Student: What are we starting from, and how does it sit?

The target is phosphohistidine phosphatase SixA from Cellvibrionaceae: MDIFVLRHGEAEPHAERDHQRRLTQRGEADVLNTLQRGLPELEGVQKILVSPYTRAQQTADIAADLLPGRMLMTTETLVPGGDPAKLAALIEQLQLDRVLLVGHQPLAGTFTDWLCDLEPGRYRMGTSALVFIETQWVAAGCGTLRWLKQPGA

The starting nanobody is: QVQLQESGGGLVQPGGSLRLSCAASGFTFSDYGMGWFRQAPGKEREFVAASISIFGYTNYADSVKGRFTISTDNAKNTVYLQMNSLNSGDTAVYYCAAGSYDDIPTGEGPANFYWGQGTQVTVSS

The predicted pose of the binder on its target:
Amino acid sequence: MDIFVLRHGEAEPHAERDHQRRLTQRGEADVLNTLQRGLPELEGVQKILVSPYTRAQQTADIAADLLPGRMLMTTETLVPGGDPAKLAALIEQLQLDRVLLVGHQPLAGTFTDWLCDLEPGRYRMGTSALVFIETQWVAAGCGTLRWLKQPGA
Amino acid sequence: QVQLQESGGGLVQPGGSLRLSCAASGFTFSDYGMGWFRQAPGKEREFVAASISIFGYTNYADSVKGRFTISTDNAKNTVYLQMNSLNSGDTAVYYCAAGSYDDIPTGEGPANFYWGQGTQVTVSS
Repeated sequence: MDIFVLRHGEAEPHAERDHQRRLTQRGEADVLNTLQRGLPELEGVQKILVSPYTRAQQTADIAADLLPGRMLMTTETLVPGGDPAKLAALIEQLQLDRVLLVGHQPLAGTFTDWLCDLEPGRYRMGTSALVFIETQWVAAGCGTLRWLKQPGA
Repeated sequence: QVQLQESGGGLVQPGGSLRLSCAASGFTFSDYGMGWFRQAPGKEREFVAASISIFGYTNYADSVKGRFTISTDNAKNTVYLQMNSLNSGDTAVYYCAAGSYDDIPTGEGPANFYWGQGTQVTVSS
């Protein structure tokens, strides 16, 4: 199974509610750039799972434009404070070969570290960061981090 | 309108304990991540602990893990920092902060946080 984890793009610093914060123009451009750099492997993605938060939804919409015909599934398991074990259980239930997850820190980093048995914070996932994980089981320490791509300096 | 007020700082002996409080007003407490940061003389402000109360999420700097505990009282809009086994390296001004759920735990974009005025903690024999 191949798991891609995409942190939403740069978002406006404030909104009436945190979940309503929208991507900046730079955030939209950075997301597109990162996705294009991952596009060879991403073409095999079967489903896009996405947090209900506006910035994640906008990020997933950019991915959907690049991957026409893939279904977006909104899930609360991808909110910032989500539980990696609940996310893992959802992914296992769907029985997919390739899945794209669109979410937030701290969960995006926590899930990656948990799945790949990495020291917390060893790899920083900035906004628009995309990781590729190869795993047989969606369980603690079973994954191999294949690469991390994010907007370069 | 957003206001954060720290209290509970003071002078304490090595190995002692101290509890900091931060009362928040002017916003819905559960809409923000809450954090504690500290700044020692001549050093940059550093992350200490974060809480996202609606998710039950907490995180700590490595230097304080096992010694410090962040907690919240949502009814009082108050976040706490229980500090145990204090040593001289913990001497600093401690700041309460509020920010987005993403940014508080990672320390990203500190210019966008709401900050308290700080409370001094001094650990000396």

Tutor: Every structure and outcome here is computed, not measured, however believable it looks. Numbering is sequential along each chain, without an antibody scheme.

Of the binder's three recognition loops, CDR3 makes the broadest contact. Its Asp102 forms salt bridges with target Arg7 and Arg55, while its Tyr101 lies against target Asp18, Tyr53 and Pro80. In CDR1, Asp31 pairs with target Arg17, and CDR2 covers target Val79, Pro80, Gly81 and Pro106.

Student: What comes of phenylalanine 55 to glutamine with proline 105 to glycine?

Tutor: Predicted binding is weaker, so the start remains the working design. Binder Phe55 rested on target Val79, Pro80 and Gly81, and binder Pro105 grazed target Pro106. The variant cannot be placed reliably, leaving no new contacts to explain the loss.

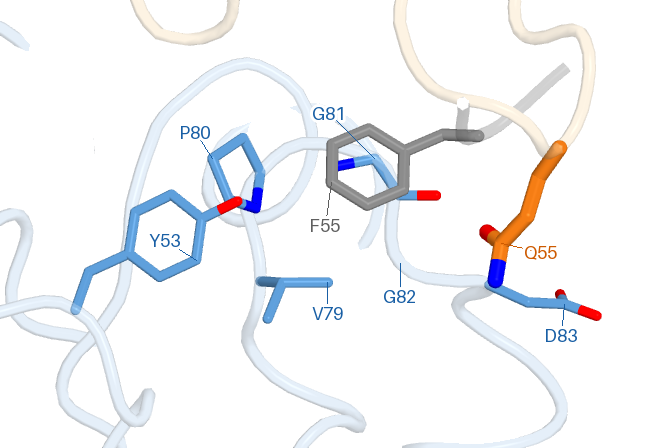
Phenylalanine 55 to glutamine, overlaid on the earlier pose, with the old side chain gray, the new orange, and target residues including Tyr53, Val79 and Gly81 blue. The close-ups each come from a single predicted structure, whose polar contacts are dashed; the description keeps to bonds found in a majority of the models.

Student: And phenylalanine 29 to isoleucine with phenylalanine 55 to glutamine?

Tutor: The modelled interface improves, and both substitutions are kept. Binder Gln55 still meets target Val79 and Gly81, adding hydrogen bonds to the target's Tyr53 and Gly81 backbone that a phenyl ring cannot make. Binder Tyr57 gains target Gly81, while binder Ile52 loses its packing against target Pro106. Position 29 in CDR1 has no lasting contact either way, but may contribute indirectly.

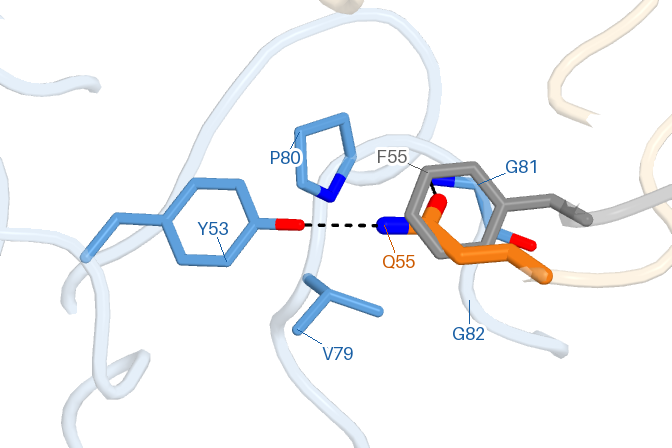
Phenylalanine 55 to glutamine beside target Tyr53, Val79, Pro80 and Gly81.

Student: What about isoleucine 52 to methionine and aspartate 103 to tyrosine?

Tutor: That pair is far inferior by the score and is dropped. Binder Ile52 leaned on target Pro80, and binder Asp103 just reached target Arg7. No dependable pose emerges; perhaps a bulky ring suits that arginine's surroundings less than a small acid does.

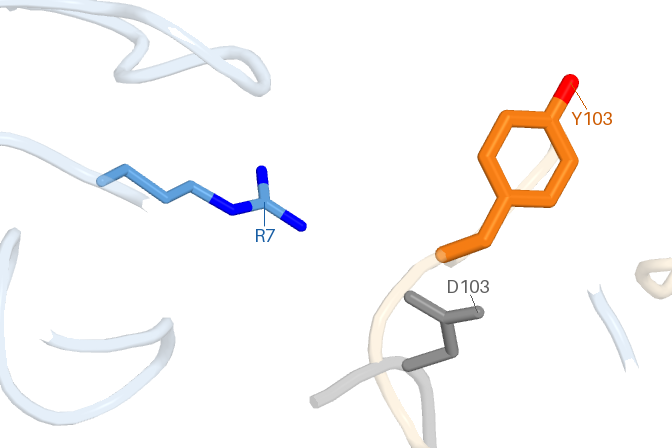
Aspartate 103 to tyrosine near target Arg7, overlaid on the earlier pose.

Student: How do tyrosine 32 to arginine and proline 105 to glycine fare?

Tutor: Predicted binding is stronger, making this the working design. In CDR1, Tyr32 had no consistent partner, whereas Arg32 brushes target Ala15 and Glu16, whose negative charge may attract it. Binder Gly105 touches target Pro106 more lightly than the proline did. Binder Asp31 and Tyr101 gain backbone hydrogen bonds with target Asp18, and binder Asp102 escapes that residue's like charge, although binder Glu108 loses its bridge to target Arg7.

Both substitutions rejected in the first step are now present, so their effect seems to depend on the surrounding sequence.

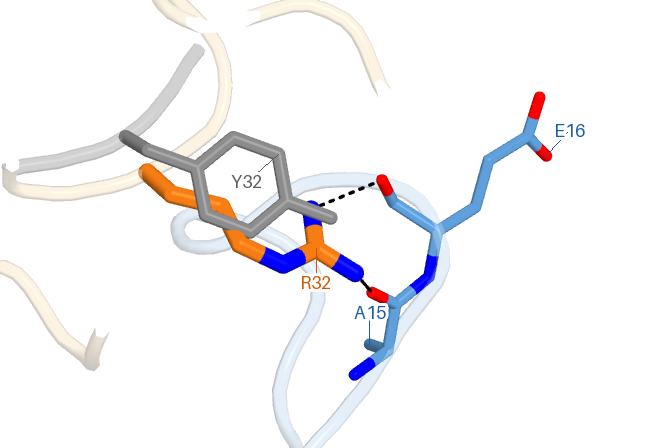
Tyrosine 32 to arginine beside target Ala15 and Glu16.

Student: What happens with serine 100 to glycine and glutamate 108 to phenylalanine?

Tutor: The modelled interface deteriorates sharply, so neither stays. In CDR3, Ser100 skimmed target Asp18 and Arg21, and Glu108 skimmed target Arg124. The variant's placement is uncertain, and such light contacts hardly explain the drop, though a looser loop or lost charge might.

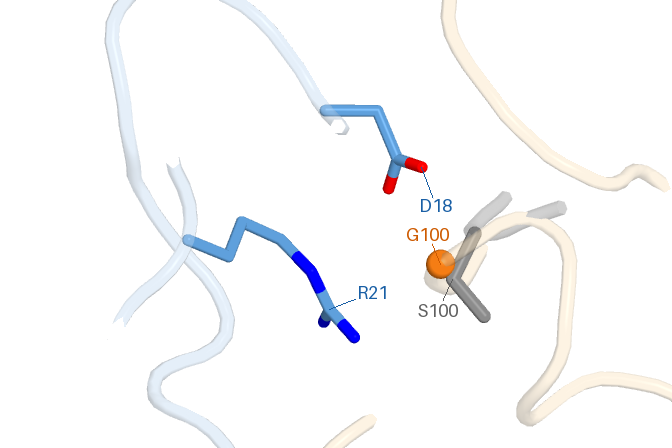
Serine 100 to glycine near target Asp18 and Arg21.

Student: And aspartate 102 to serine with tyrosine 114 to tryptophan?

Tutor: Predicted binding is much weaker, and the working design stands. Binder Asp102 bridged target Arg7 and Arg55 and hydrogen-bonded to the target's His8 and Gln105 backbone; binder Tyr114 lay against target His14. No reliable pose remains. Neutral serine cannot replace those salt bridges, a likely cause, but the larger tryptophan may also matter.

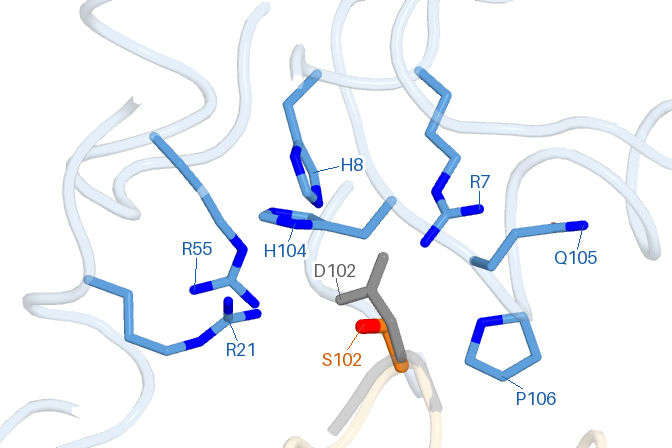
Aspartate 102 to serine among target Arg7, His8, Arg55 and Gln105, overlaid on the earlier pose.

Student: What follows from aspartate 31 to phenylalanine and glycine 105 to serine?

Tutor: By the score this is far inferior, and it is discarded. Binder Asp31 sat against target Arg17 and bonded backbone to backbone with target Asp18, while binder Gly105 grazed target Pro106. The new contacts are unresolved, but an acid plausibly suits that arginine better than a hydrophobic ring.

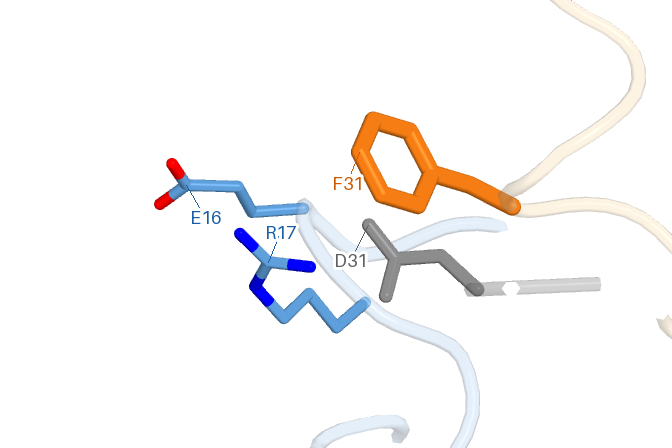
Aspartate 31 to phenylalanine beside target Glu16 and Arg17.

Student: How about aspartate 31 to proline with aspartate 103 to glutamate?

Tutor: Predicted binding weakens greatly, so both are left behind. There is no trustworthy pose. Proline restricts the backbone and lacks an amide hydrogen, which could disturb binder Asp31's former backbone bond with target Asp18. Glutamate lengthens a binder side chain that only brushed target Arg7, and its share is unknown.

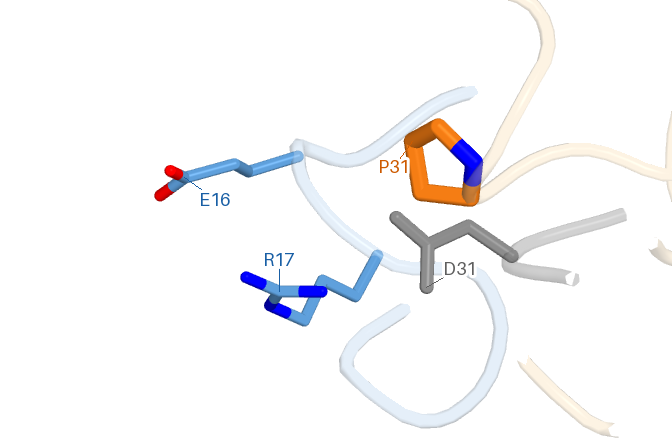
Aspartate 31 to proline beside target Glu16 and Arg17.

Student: And serine 100 to tyrosine with aspartate 102 to tyrosine?

Tutor: The modelled interface deteriorates severely, and nothing carries forward. The binder finds no definite position. Its Asp102 charge disappears from beside target Arg7 and Arg55, and a ring replacing its small Ser100 may crowd target Asp18 and Arg21.

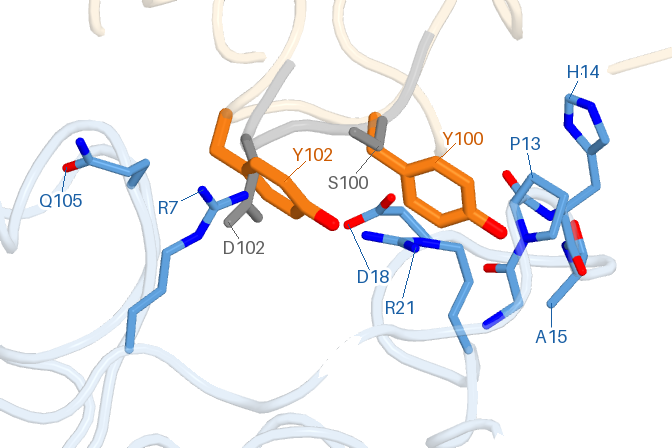
Serine 100 to tyrosine and aspartate 102 to tyrosine near target Arg7, Asp18 and Arg21, overlaid on the earlier pose.

Student: What do isoleucine 29 to valine and glutamine 55 to phenylalanine do?

Tutor: The result is inferior by the score, so binder Ile29 and Gln55 stay. Valine, like isoleucine, makes no lasting contact. Phenylalanine covers target Val79, Pro80 and Gly81 but forfeits the hydrogen bonds to target Tyr53 and Gly81, and binder Tyr57 loses target Gly81. New CDR3 contacts apparently fail to compensate. This supports glutamine, without separating it from position 29.

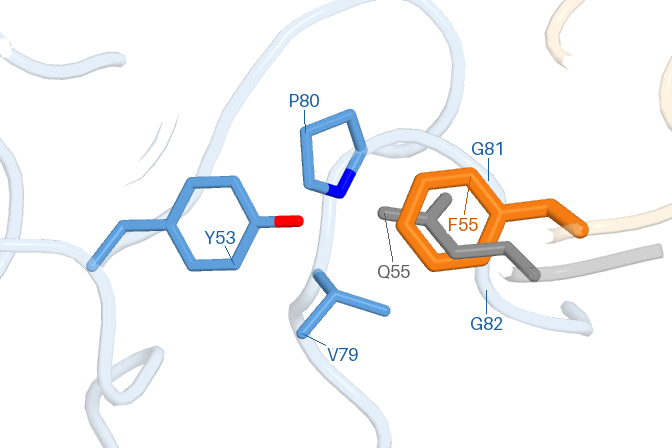
Glutamine 55 to phenylalanine beside target Tyr53, Val79, Pro80 and Gly81.

Student: What about tyrosine 57 to glutamine and aspartate 102 to leucine?

Tutor: Much weaker predicted binding rules this pair out. Binder Tyr57 had covered target Gly81 and Pro106, and the variant has no credible pose. Leucine roughly matches aspartate's shape but cannot pair with target Arg7 and Arg55, again suggesting that charge matters, although losing the ring could hurt too.

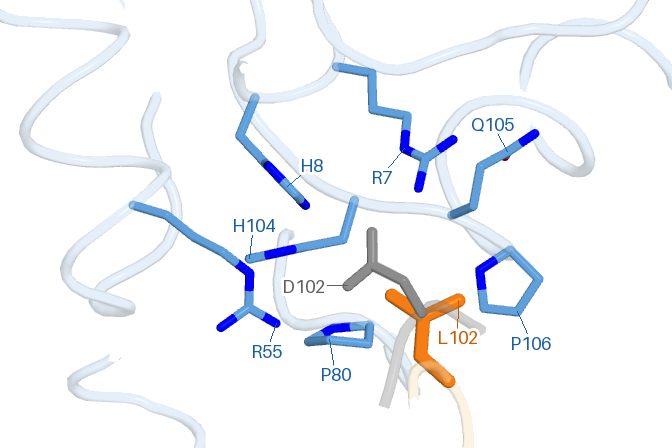
Aspartate 102 to leucine among target Arg7, His8, Arg55 and Gln105.

Student: And threonine 106 to isoleucine with asparagine 112 to serine?

Tutor: This step is superior by the score, and both join the working design. In CDR3, Thr106 met target Pro106, whereas Ile106 spans target Gln105 and Pro106, plausibly through its larger nonpolar surface. Binder Ser112 trades asparagine's contact with target Pro13 for a backbone hydrogen bond to target His14. Either could account for the gain.

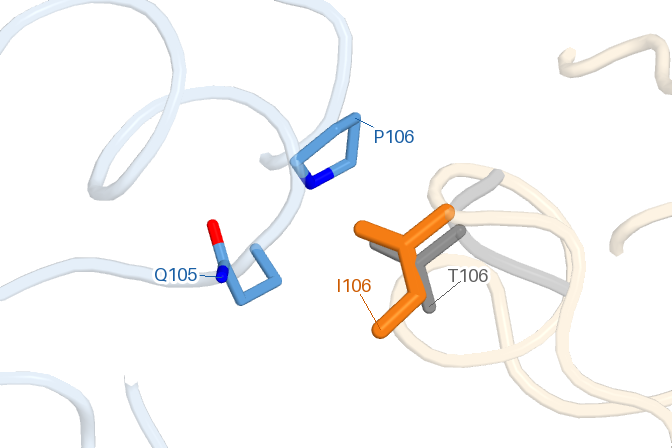
Threonine 106 to isoleucine beside target Gln105 and Pro106.

Student: How do aspartate 31 to glutamate and tyrosine 57 to phenylalanine fare?

Tutor: The modelled interface deteriorates, and neither is retained. Binder Glu31 keeps the salt bridge to target Arg17 and the backbone bond to target Asp18, while binder Phe57 still covers target Gly81 and Pro106. The contacts do not explain this result.

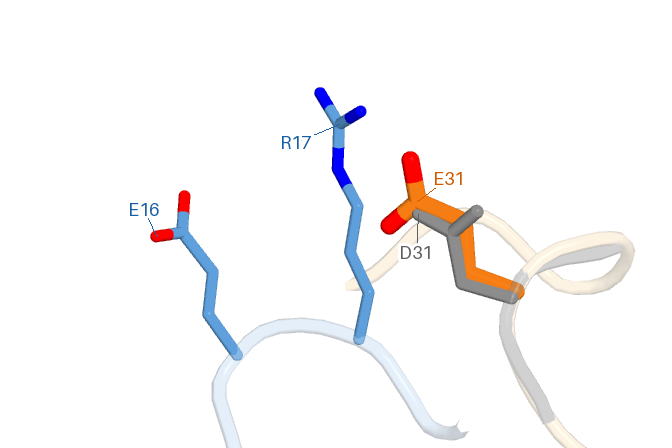
Aspartate 31 to glutamate beside target Glu16 and Arg17.

Student: What comes of isoleucine 52 to alanine with isoleucine 106 to threonine?

Tutor: Predicted binding is far weaker, so both isoleucines remain. Binder Ile52 lightly touched target Pro80, Gly81 and Pro106, and binder Ile106 rested on target Gln105 and Pro106. Shrinking both may remove too much nonpolar surface, though no firm pose is available to show it.

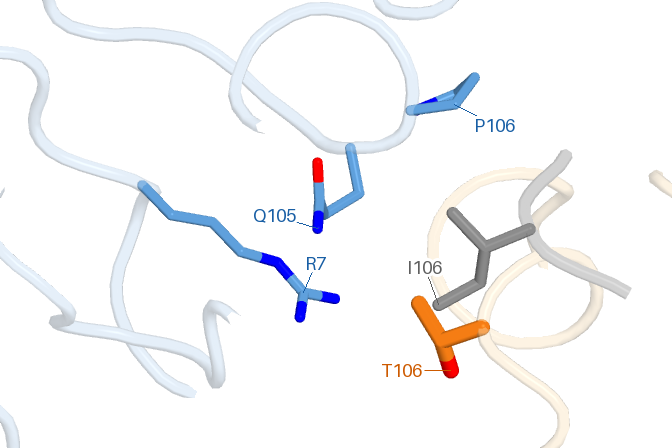
Isoleucine 106 to threonine near target Arg7, Gln105 and Pro106.

Student: And isoleucine 52 to methionine with glycine 99 to phenylalanine?

Tutor: The variant is greatly inferior by the score and is set aside. Binder Ile52 had only those light contacts, and Gly99 in CDR3 grazed target Asp18. The new arrangement is unclear. A ring may not fit where glycine did, but methionine also appeared in an earlier loss.

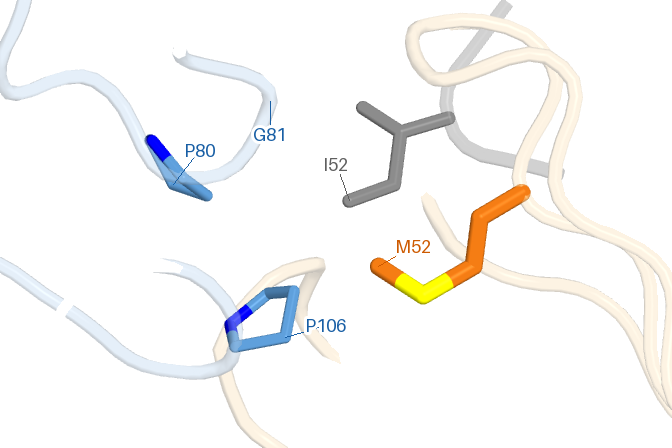
Isoleucine 52 to methionine near target Pro80, Gly81 and Pro106.

Student: What happens with aspartate 31 to serine and glycine 105 to phenylalanine?

Tutor: The modelled interface deteriorates steeply, leaving the working design unchanged. Serine cannot keep binder Asp31's salt bridge to target Arg17, and phenylalanine may crowd target Pro106, which glycine merely brushed. Without a secure pose, both explanations are tentative.

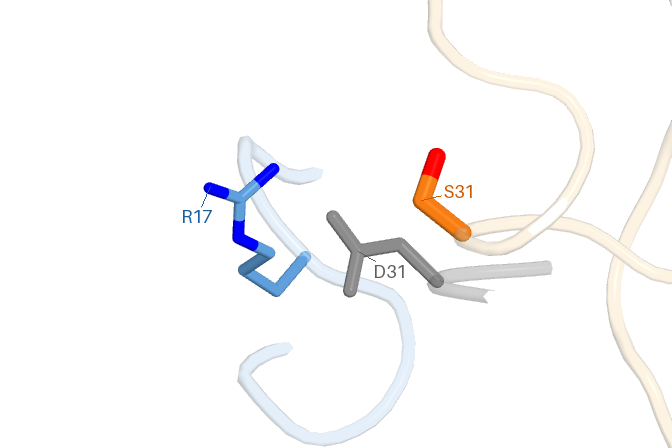
Aspartate 31 to serine beside target Arg17.

Student: Which design comes out best overall?

Tutor: The working design, carrying Ile29, Arg32, Gln55, Gly105, Ile106 and Ser112. Its predicted binding is far stronger than the start's, and its interface is modelled with confidence.

Its sequence is: QVQLQESGGGLVQPGGSLRLSCAASGFTISDRGMGWFRQAPGKEREFVAASISIQGYTNYADSVKGRFTISTDNAKNTVYLQMNSLNSGDTAVYYCAAGSYDDIGIGEGPASFYWGQGTQVTVSS

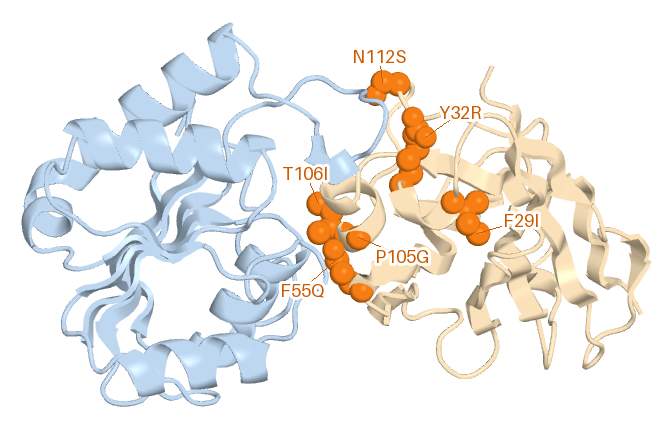
The final complex, with the target pale blue, the binder pale orange, and side chains that differ from the start as orange spheres.

Student: So what does this target want from a binder?

Tutor: The predictions favor acids facing its arginines: binder Asp102 at target Arg7 and Arg55, binder Asp31 at target Arg17, and binder Glu108 at target Arg124. They favor a hydrogen-bonding glutamine at binder position 55, facing target Tyr53 and Gly81. Packing comes from the binder's aromatic Tyr57, Tyr101 and Tyr114 and its nonpolar Ile106, while its Arg32 and Ser112 add hydrogen bonds to target Ala15 and His14, respectively.

They disfavor variants that remove those acids, put bulky rings at binder positions 99, 100, 103 or 105, or replace binder Ile52. Because the substitutions came in pairs, each single-position preference remains an inference.